Researcher: How does a minibinder grip a helical surface where greasy and aromatic side chains lie among charged ones? The target is a DinB family protein from an Anaerolineae bacterium.

Target sequence: MADDKKAQLKSKLTEARNQLKELFNALSEEQLTTPVITDGNEWTPINVVSHLAENERGMSIHIYKIRNGRETVPAGYDVNDWNAGVKDRMGAPSRAELLAMLDETRAKTLEGLESIEPHEWALTGRHPVEGIITIEQYFDVIISHDLDHTADIKKGLGMA

Starting binder: MALSDAFFSWDKPSSFFEGLRAAFRAAGRSDEELFAALERLRTPEGRRRLARGPPEALPDGLEDYVYLALDEILEGLAEWRAEQ

Here is the predicted structure of the unmutated complex.
Amino acid sequence: MADDKKAQLKSKLTEARNQLKELFNALSEEQLTTPVITDGNEWTPINVVSHLAENERGMSIHIYKIRNGRETVPAGYDVNDWNAGVKDRMGAPSRAELLAMLDETRAKTLEGLESIEPHEWALTGRHPVEGIITIEQYFDVIISHDLDHTADIKKGLGMA
Amino acid sequence: MALSDAFFSWDKPSSFFEGLRAAFRAAGRSDEELFAALERLRTPEGRRRLARGPPEALPDGLEDYVYLALDEILEGLAEWRAEQ
């Protein structure tokens, strides 16, 4: 029963990441630097994917803190302030560098997923956007975050 | 800019402090440099600088780690010092 949940989440995580990577790898150099609107930010696809990779690592840190009884972020934490700094923290990585980062961060997420014990699924933490959610919901948000920003890039670039 | 495998593992490091210390050592940086960097980051101003861009005191790619885990890092430092 717990193995079915892990298998379902692993499948969704893999599919969502594959869709993002297929899109990102297919963009022209001109498209990679064309601004799109993402969560109220005017980011290029380079910035969007930089944000996705950095955020995924952050969510793994959240899950690690939850399982150890630690607070993730304080009440009143301003994620918009953090997101405004993404360009300065990530710089201008190449397509190849970002694809490698996406693989690395997803691999860590999958390791974390496999390590979850039955009693941990319902443990909660403060997600900076979603509020108080469970570890299971953290994985759901990681999946939807990939899908939502894949859609944002497509919409901003006028793609089907 | 690849993320360091020593940076985070579900089984290791044993604490966020030890992970940061290992990263400083791998970058050729001393414990004294680490302690000085942490002292600057205790303040709200130091924390806000992490969000907007790295202070020059950290090895590359650790801003989010330190930003999210600063309290745990400082607790780990205190525990480590008590055992020296």

Modeller: It has to cover the nonpolar patches without stranding charges. Every structure and binding outcome here comes from computation rather than experiment. Initially, binder Phe8, Trp10 and Phe16 gather around target Tyr64, while binder Tyr67 meets target Tyr77 and Trp82, and Leu68 covers target Gly58 and Ile61.

Researcher: With that design as the template, is predicted binding tighter or looser after P54R and E75R?

Modeller: Neither, really. Binder loop residue 54 trades a glancing contact with target Asp88 for a salt bridge to Glu97, while position 75 loses its bridge to target Arg70. The pose also changes, so this is more than a simple exchange. The template stays.

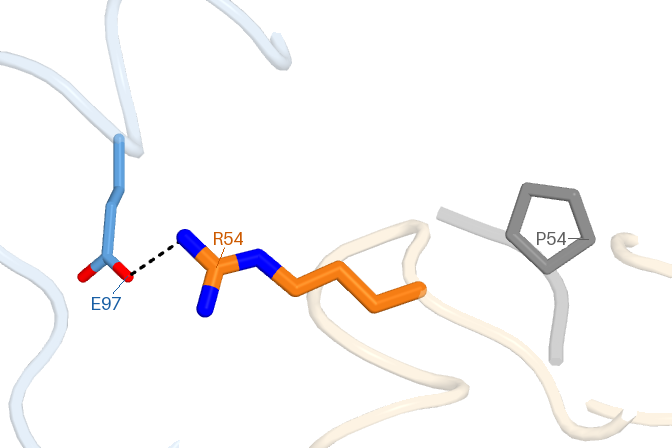
P54R near target Glu97, with the old binder laid onto the new pose, the old side chain gray, the new one orange and target residues blue. These views use one predicted model apiece and draw its polar contacts as dashes; only those that persist from model to model count as bonds in the text.

Researcher: Is modelled binding preserved, improved or reduced following L3A and L68D?

Modeller: Reduced, with no reliable pose, so neither is kept. In the template, binder Leu3 rests against target Arg57, and Leu68 against Gly58 and Ile61. Burying aspartate's charge there is probably costly, though shortening Leu3 may contribute.

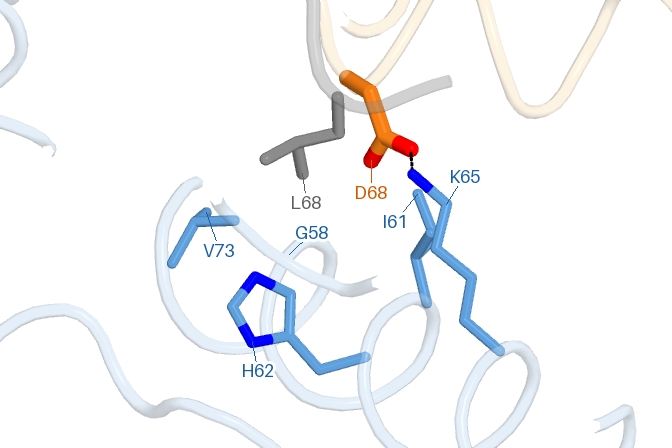
L68D beside target Gly58, Ile61, His62, Lys65 and Val73.

Researcher: Summarise the predicted consequence of R52V.

Modeller: Reduced binding, and the binder cannot be placed with confidence. Arg52, in its third helix, forms a salt bridge with target Asp81. Valine has neither the reach nor the charge, which suggests this pairing helps anchor the complex. Arginine stays.

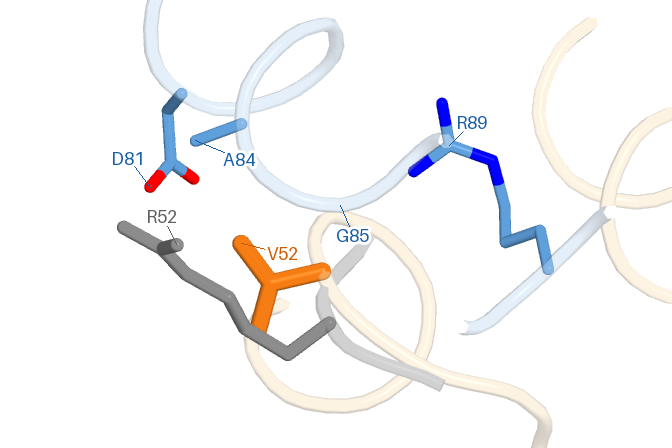
R52V laid onto the earlier pose, near target Asp81, Ala84, Gly85 and Arg89.

Researcher: Tighter or looser in the prediction after F16R and Y67F?

Modeller: Looser, with an uncertain pose, and both are dropped. Binder Phe16 lies against target Tyr64 and Lys65, where arginine would replace a ring with a charge beside lysine. Binder Tyr67, against target Tyr77 and Trp82, loses only its hydroxyl. The first looks harsher, but this step cannot separate them.

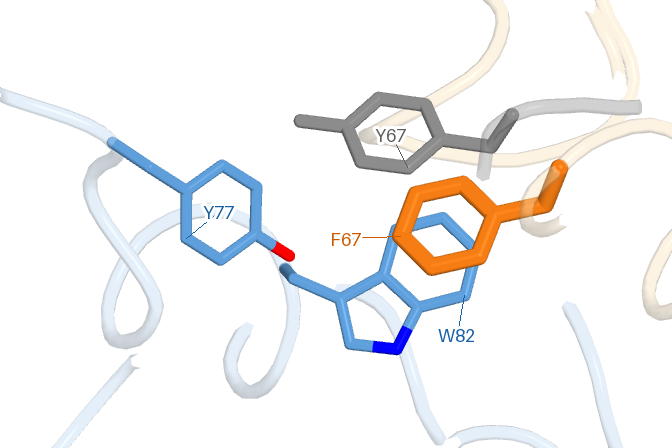
Y67F laid onto the earlier pose, beside target Tyr77 and Trp82.

Researcher: Do F7D and F8Y preserve, improve or reduce predicted binding?

Modeller: They improve it, and both enter the template. In the binder's opening loop, position 7 leaves target Arg57 and, as aspartate, grazes Lys108. Position 8 shifts from target Ser60, Tyr64 and Lys108 to Arg57 and Ser60. Tyrosine may suit those polar neighbours, but binder Trp10 also rearranges, and neither substitution earns the credit alone.

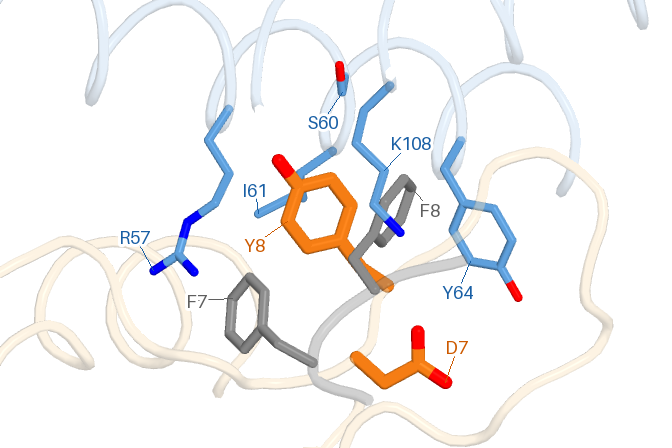
F7D and F8Y among target Arg57, Ser60, Ile61, Tyr64 and Lys108.

Researcher: What is the computed consequence of E63A with D64A?

Modeller: Enhanced binding, and both carry forward. In the binder's fourth helix, position 63 still touches target Arg89, and position 64 still touches Glu54 and Trp82. Ala64 gives up a salt bridge with target Arg57 but ends the like-charge encounter with Glu54. That relief may outweigh the loss, although E63A could also matter.

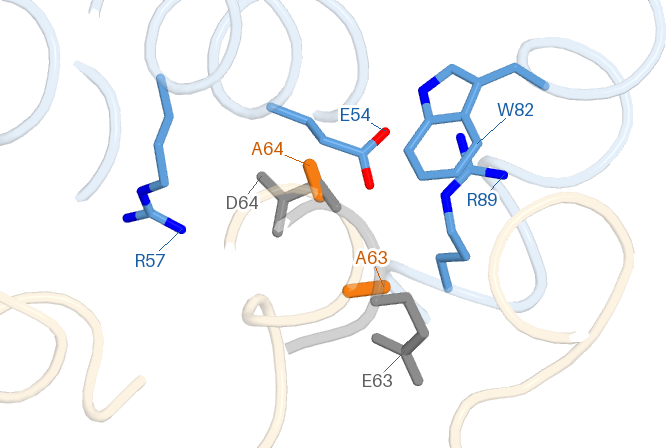
E63A and D64A near target Glu54, Arg57, Trp82 and Arg89.

Researcher: Is binding expected to be tighter or looser after A64R and E72P?

Modeller: Far looser, with no dependable pose, so the template stands. Arginine adds bulk beside target Glu54 and Trp82. Proline removes binder Glu72's salt bridge with target Arg70 and its contact with Tyr64, and may distort the fourth helix. Either could be responsible.

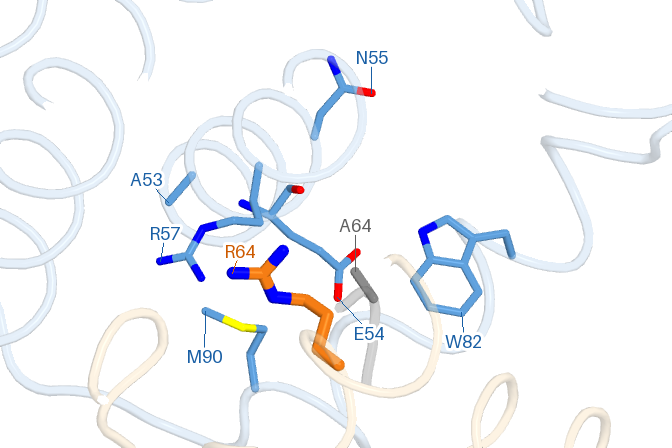
A64R near target Glu54, Asn55, Arg57 and Trp82.

Researcher: Is predicted binding preserved, improved or reduced following A64R alone?

Modeller: Preserved. Binder Arg64 retains the contacts with target Glu54 and Trp82, reaches Gly58 and hydrogen-bonds to Tyr77, without a net advantage, so alanine stays. This tolerance points to proline, alone or in combination, as the previous step's problem.

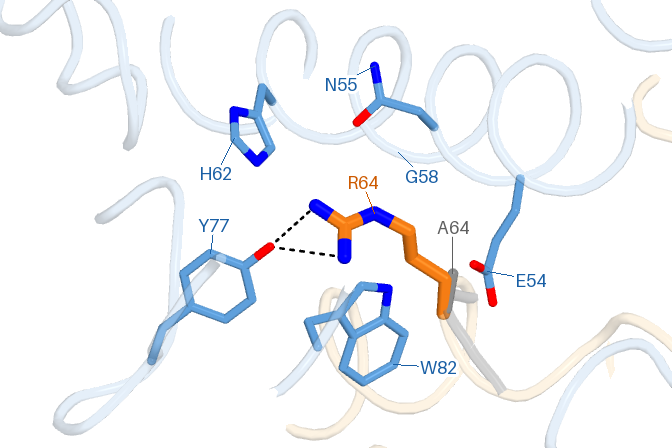
A64R among target Glu54, Gly58, Tyr77 and Trp82.

Researcher: Sum up the modelled effect of Y65Q.

Modeller: Enhanced binding, and Gln65 joins the template. Tyr65, in the binder's fourth helix, only brushes target Arg57 and Ile61. Glutamine hydrogen-bonds to the former and nestles against the latter, so a flexible amide seems to suit this mixed surface. Binder Leu3 and Tyr8 also gain contacts with target Arg57.

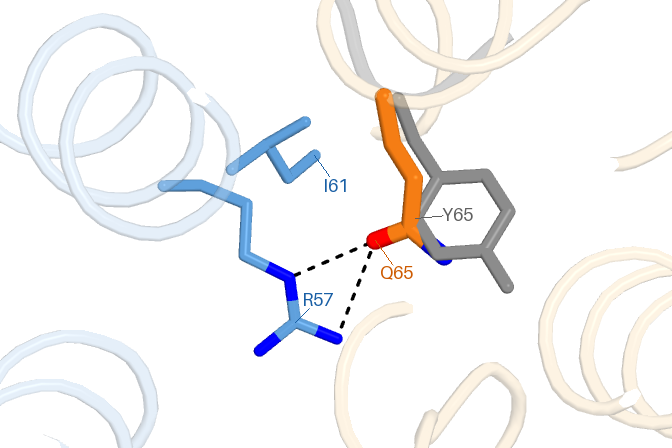
Y65Q beside target Arg57 and Ile61.

Researcher: Tighter or looser predicted binding after A51R and L68F?

Modeller: Looser, so neither is adopted. Binder Arg51 keeps alanine's contacts with target Trp82 and Arg89 and adds a salt bridge to Asp81. Phe68 leaves target Gly58 and His62 and reaches Val73, Tyr77 and Trp82. Meanwhile binder Leu3 and Ala6 lose hold of target Arg57, which may offset those gains.

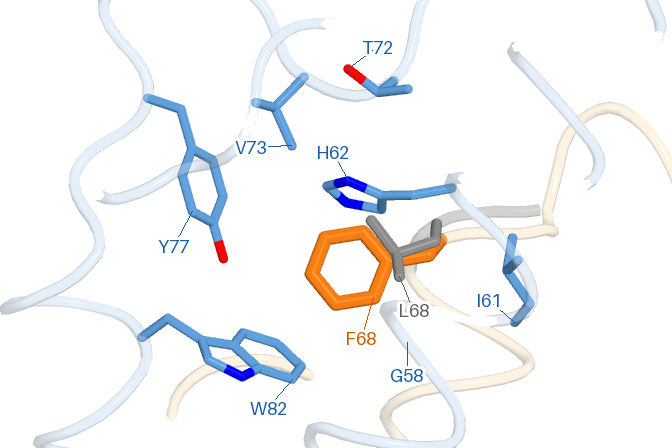
L68F among target Gly58, Ile61, His62, Val73, Tyr77 and Trp82.

Researcher: Do A2R and L68F leave computed binding preserved, improved or reduced?

Modeller: Reduced, and the template is unchanged. Binder position 2, previously without a steady partner, forms a salt bridge with target Glu104. Phe68 again leaves target His62, this time reaching Pro74, Tyr77 and Trp82, and binder Trp10 loses its hydrogen bond to target Glu111.

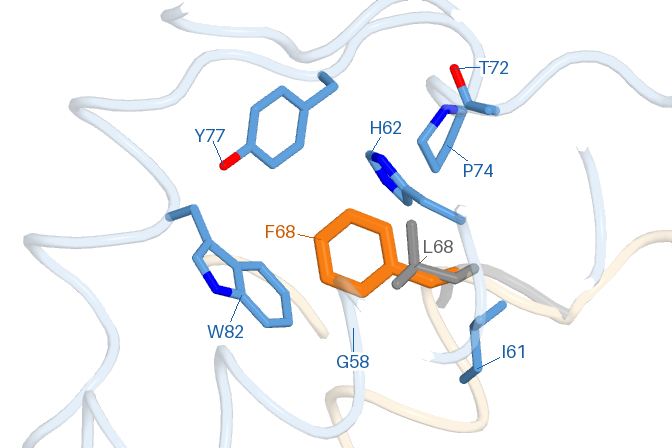
L68F near target Gly58, Ile61, His62, Pro74, Tyr77 and Trp82.

Researcher: Summarise the prediction for L68F by itself.

Modeller: Reduced binding, so leucine stays. The ring again trades target His62 for Pro74, Tyr77 and Trp82, while binder Leu3 and Trp10 lose contacts. Its bulk may shift how the binder sits. This substitution is costly alone and could account for the two preceding losses.

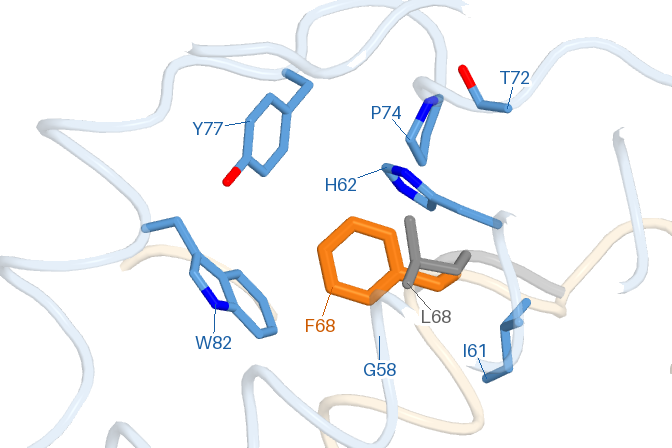
L68F alone, with target Gly58, Ile61, His62, Pro74, Tyr77 and Trp82.

Researcher: Is modelled binding tighter or looser after A64Y and Y67L?

Modeller: Much looser, and both are discarded. Binder Tyr64 adds contacts with target Asn55, Gly58 and Tyr77 and hydrogen-bonds to His62. Leu67 keeps target Tyr77 and Trp82 but loses Pro74, and the opening loop loses contacts with target Arg57. Since arginine fits at 64, size alone is a poor explanation. A rigid ring there, or the missing ring at 67, may matter.

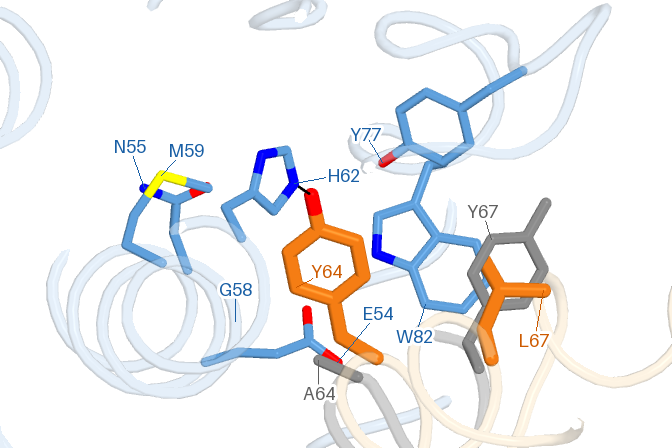
A64Y and Y67L among target Glu54, Asn55, Gly58, His62, Tyr77 and Trp82.

Researcher: Is expected binding preserved, improved or reduced following D7S and A51R?

Modeller: Greatly reduced, so neither is kept. In this template, binder Asp7 forms a salt bridge with target Lys108, despite lying near Glu111. Serine merely skims that lysine. Binder Arg51 again pairs with target Asp81, but Leu3, Ala6 and Trp10 lose contacts. The opening loop may depend on Asp7, though A51R is never tested alone.

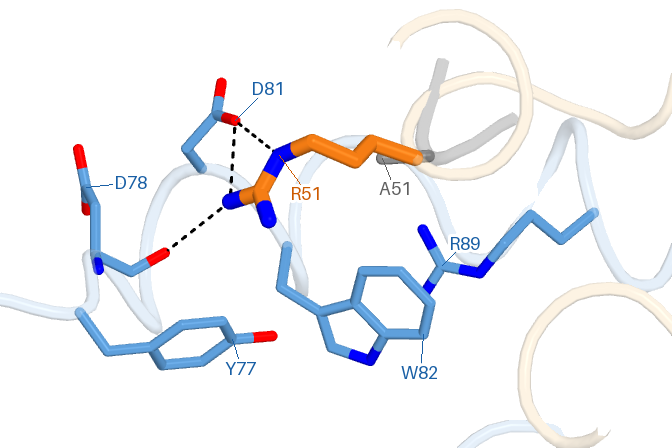
A51R near target Tyr77, Asp78, Asp81, Trp82 and Arg89.

Researcher: What is the predicted consequence of D11E and E75Y?

Modeller: Sharply reduced binding, with no trustworthy pose, and the template stands. Binder loop residue Asp11 only lightly touches target Tyr64 and Asn68, and glutamate keeps its charge. Tyrosine cannot replace binder Glu75's salt bridge with target Arg70, but the E75R variant loses that too without an overall penalty, albeit in another pose. The contacts leave this drop unexplained.

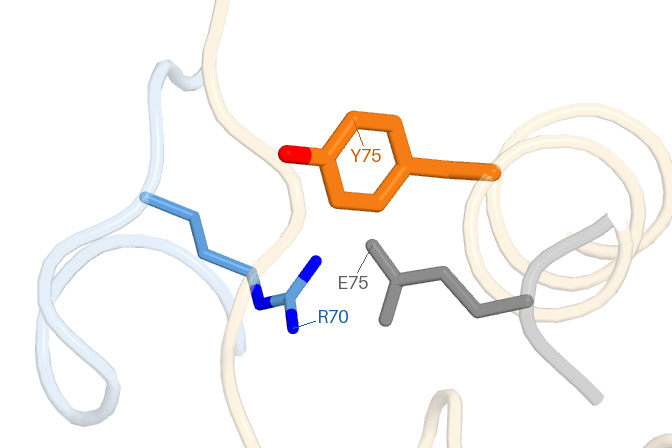
E75Y laid onto the earlier pose, beside target Arg70.

Researcher: Which design is best overall?

Modeller: The one carrying F7D, F8Y, E63A, D64A and Y65Q. Its predicted binding is far better than the starting design's, with a confidently modelled interface.

Final binder: MALSDADYSWDKPSSFFEGLRAAFRAAGRSDEELFAALERLRTPEGRRRLARGPPEALPDGLAAQVYLALDEILEGLAEWRAEQ

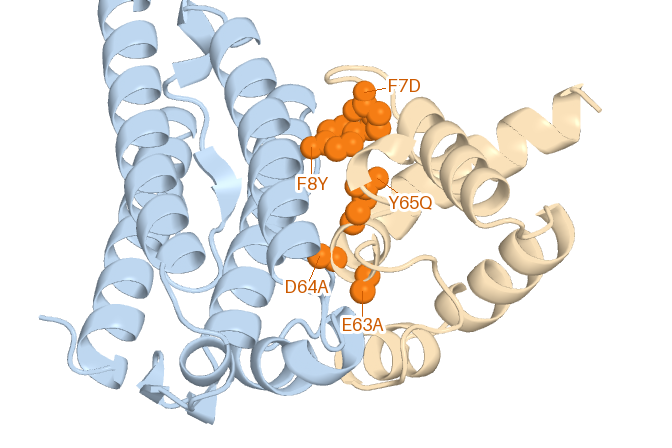
The whole final complex, with the target pale blue, the binder pale orange and side chains that differ from the start as orange spheres.

Researcher: What does this target want from a binder?

Modeller: The predictions favor leucine at binder position 68, against target Gly58, Ile61 and His62, and glutamine at 65, hydrogen-bonding to target Arg57. They favor arginine at 52, facing target Asp81. Asp7 with Tyr8, near target Lys108, and Ala63 with Ala64, near target Arg89 and Glu54, are supported as pairs.

The best model also keeps binder Trp10 and Phe16 around target Tyr64, binder Tyr67 against target Tyr77 and Trp82, and binder Glu72 and Glu75 paired with target Arg70, though none is tested singly.

The predictions argue against phenylalanine at binder position 68 and valine at 52 and, less directly, against aspartate at 64 or 68 and proline at 72. Added contacts and salt bridges are best judged by whether the rest of the interface holds, especially the opening loop's grip on target Arg57 and Lys108.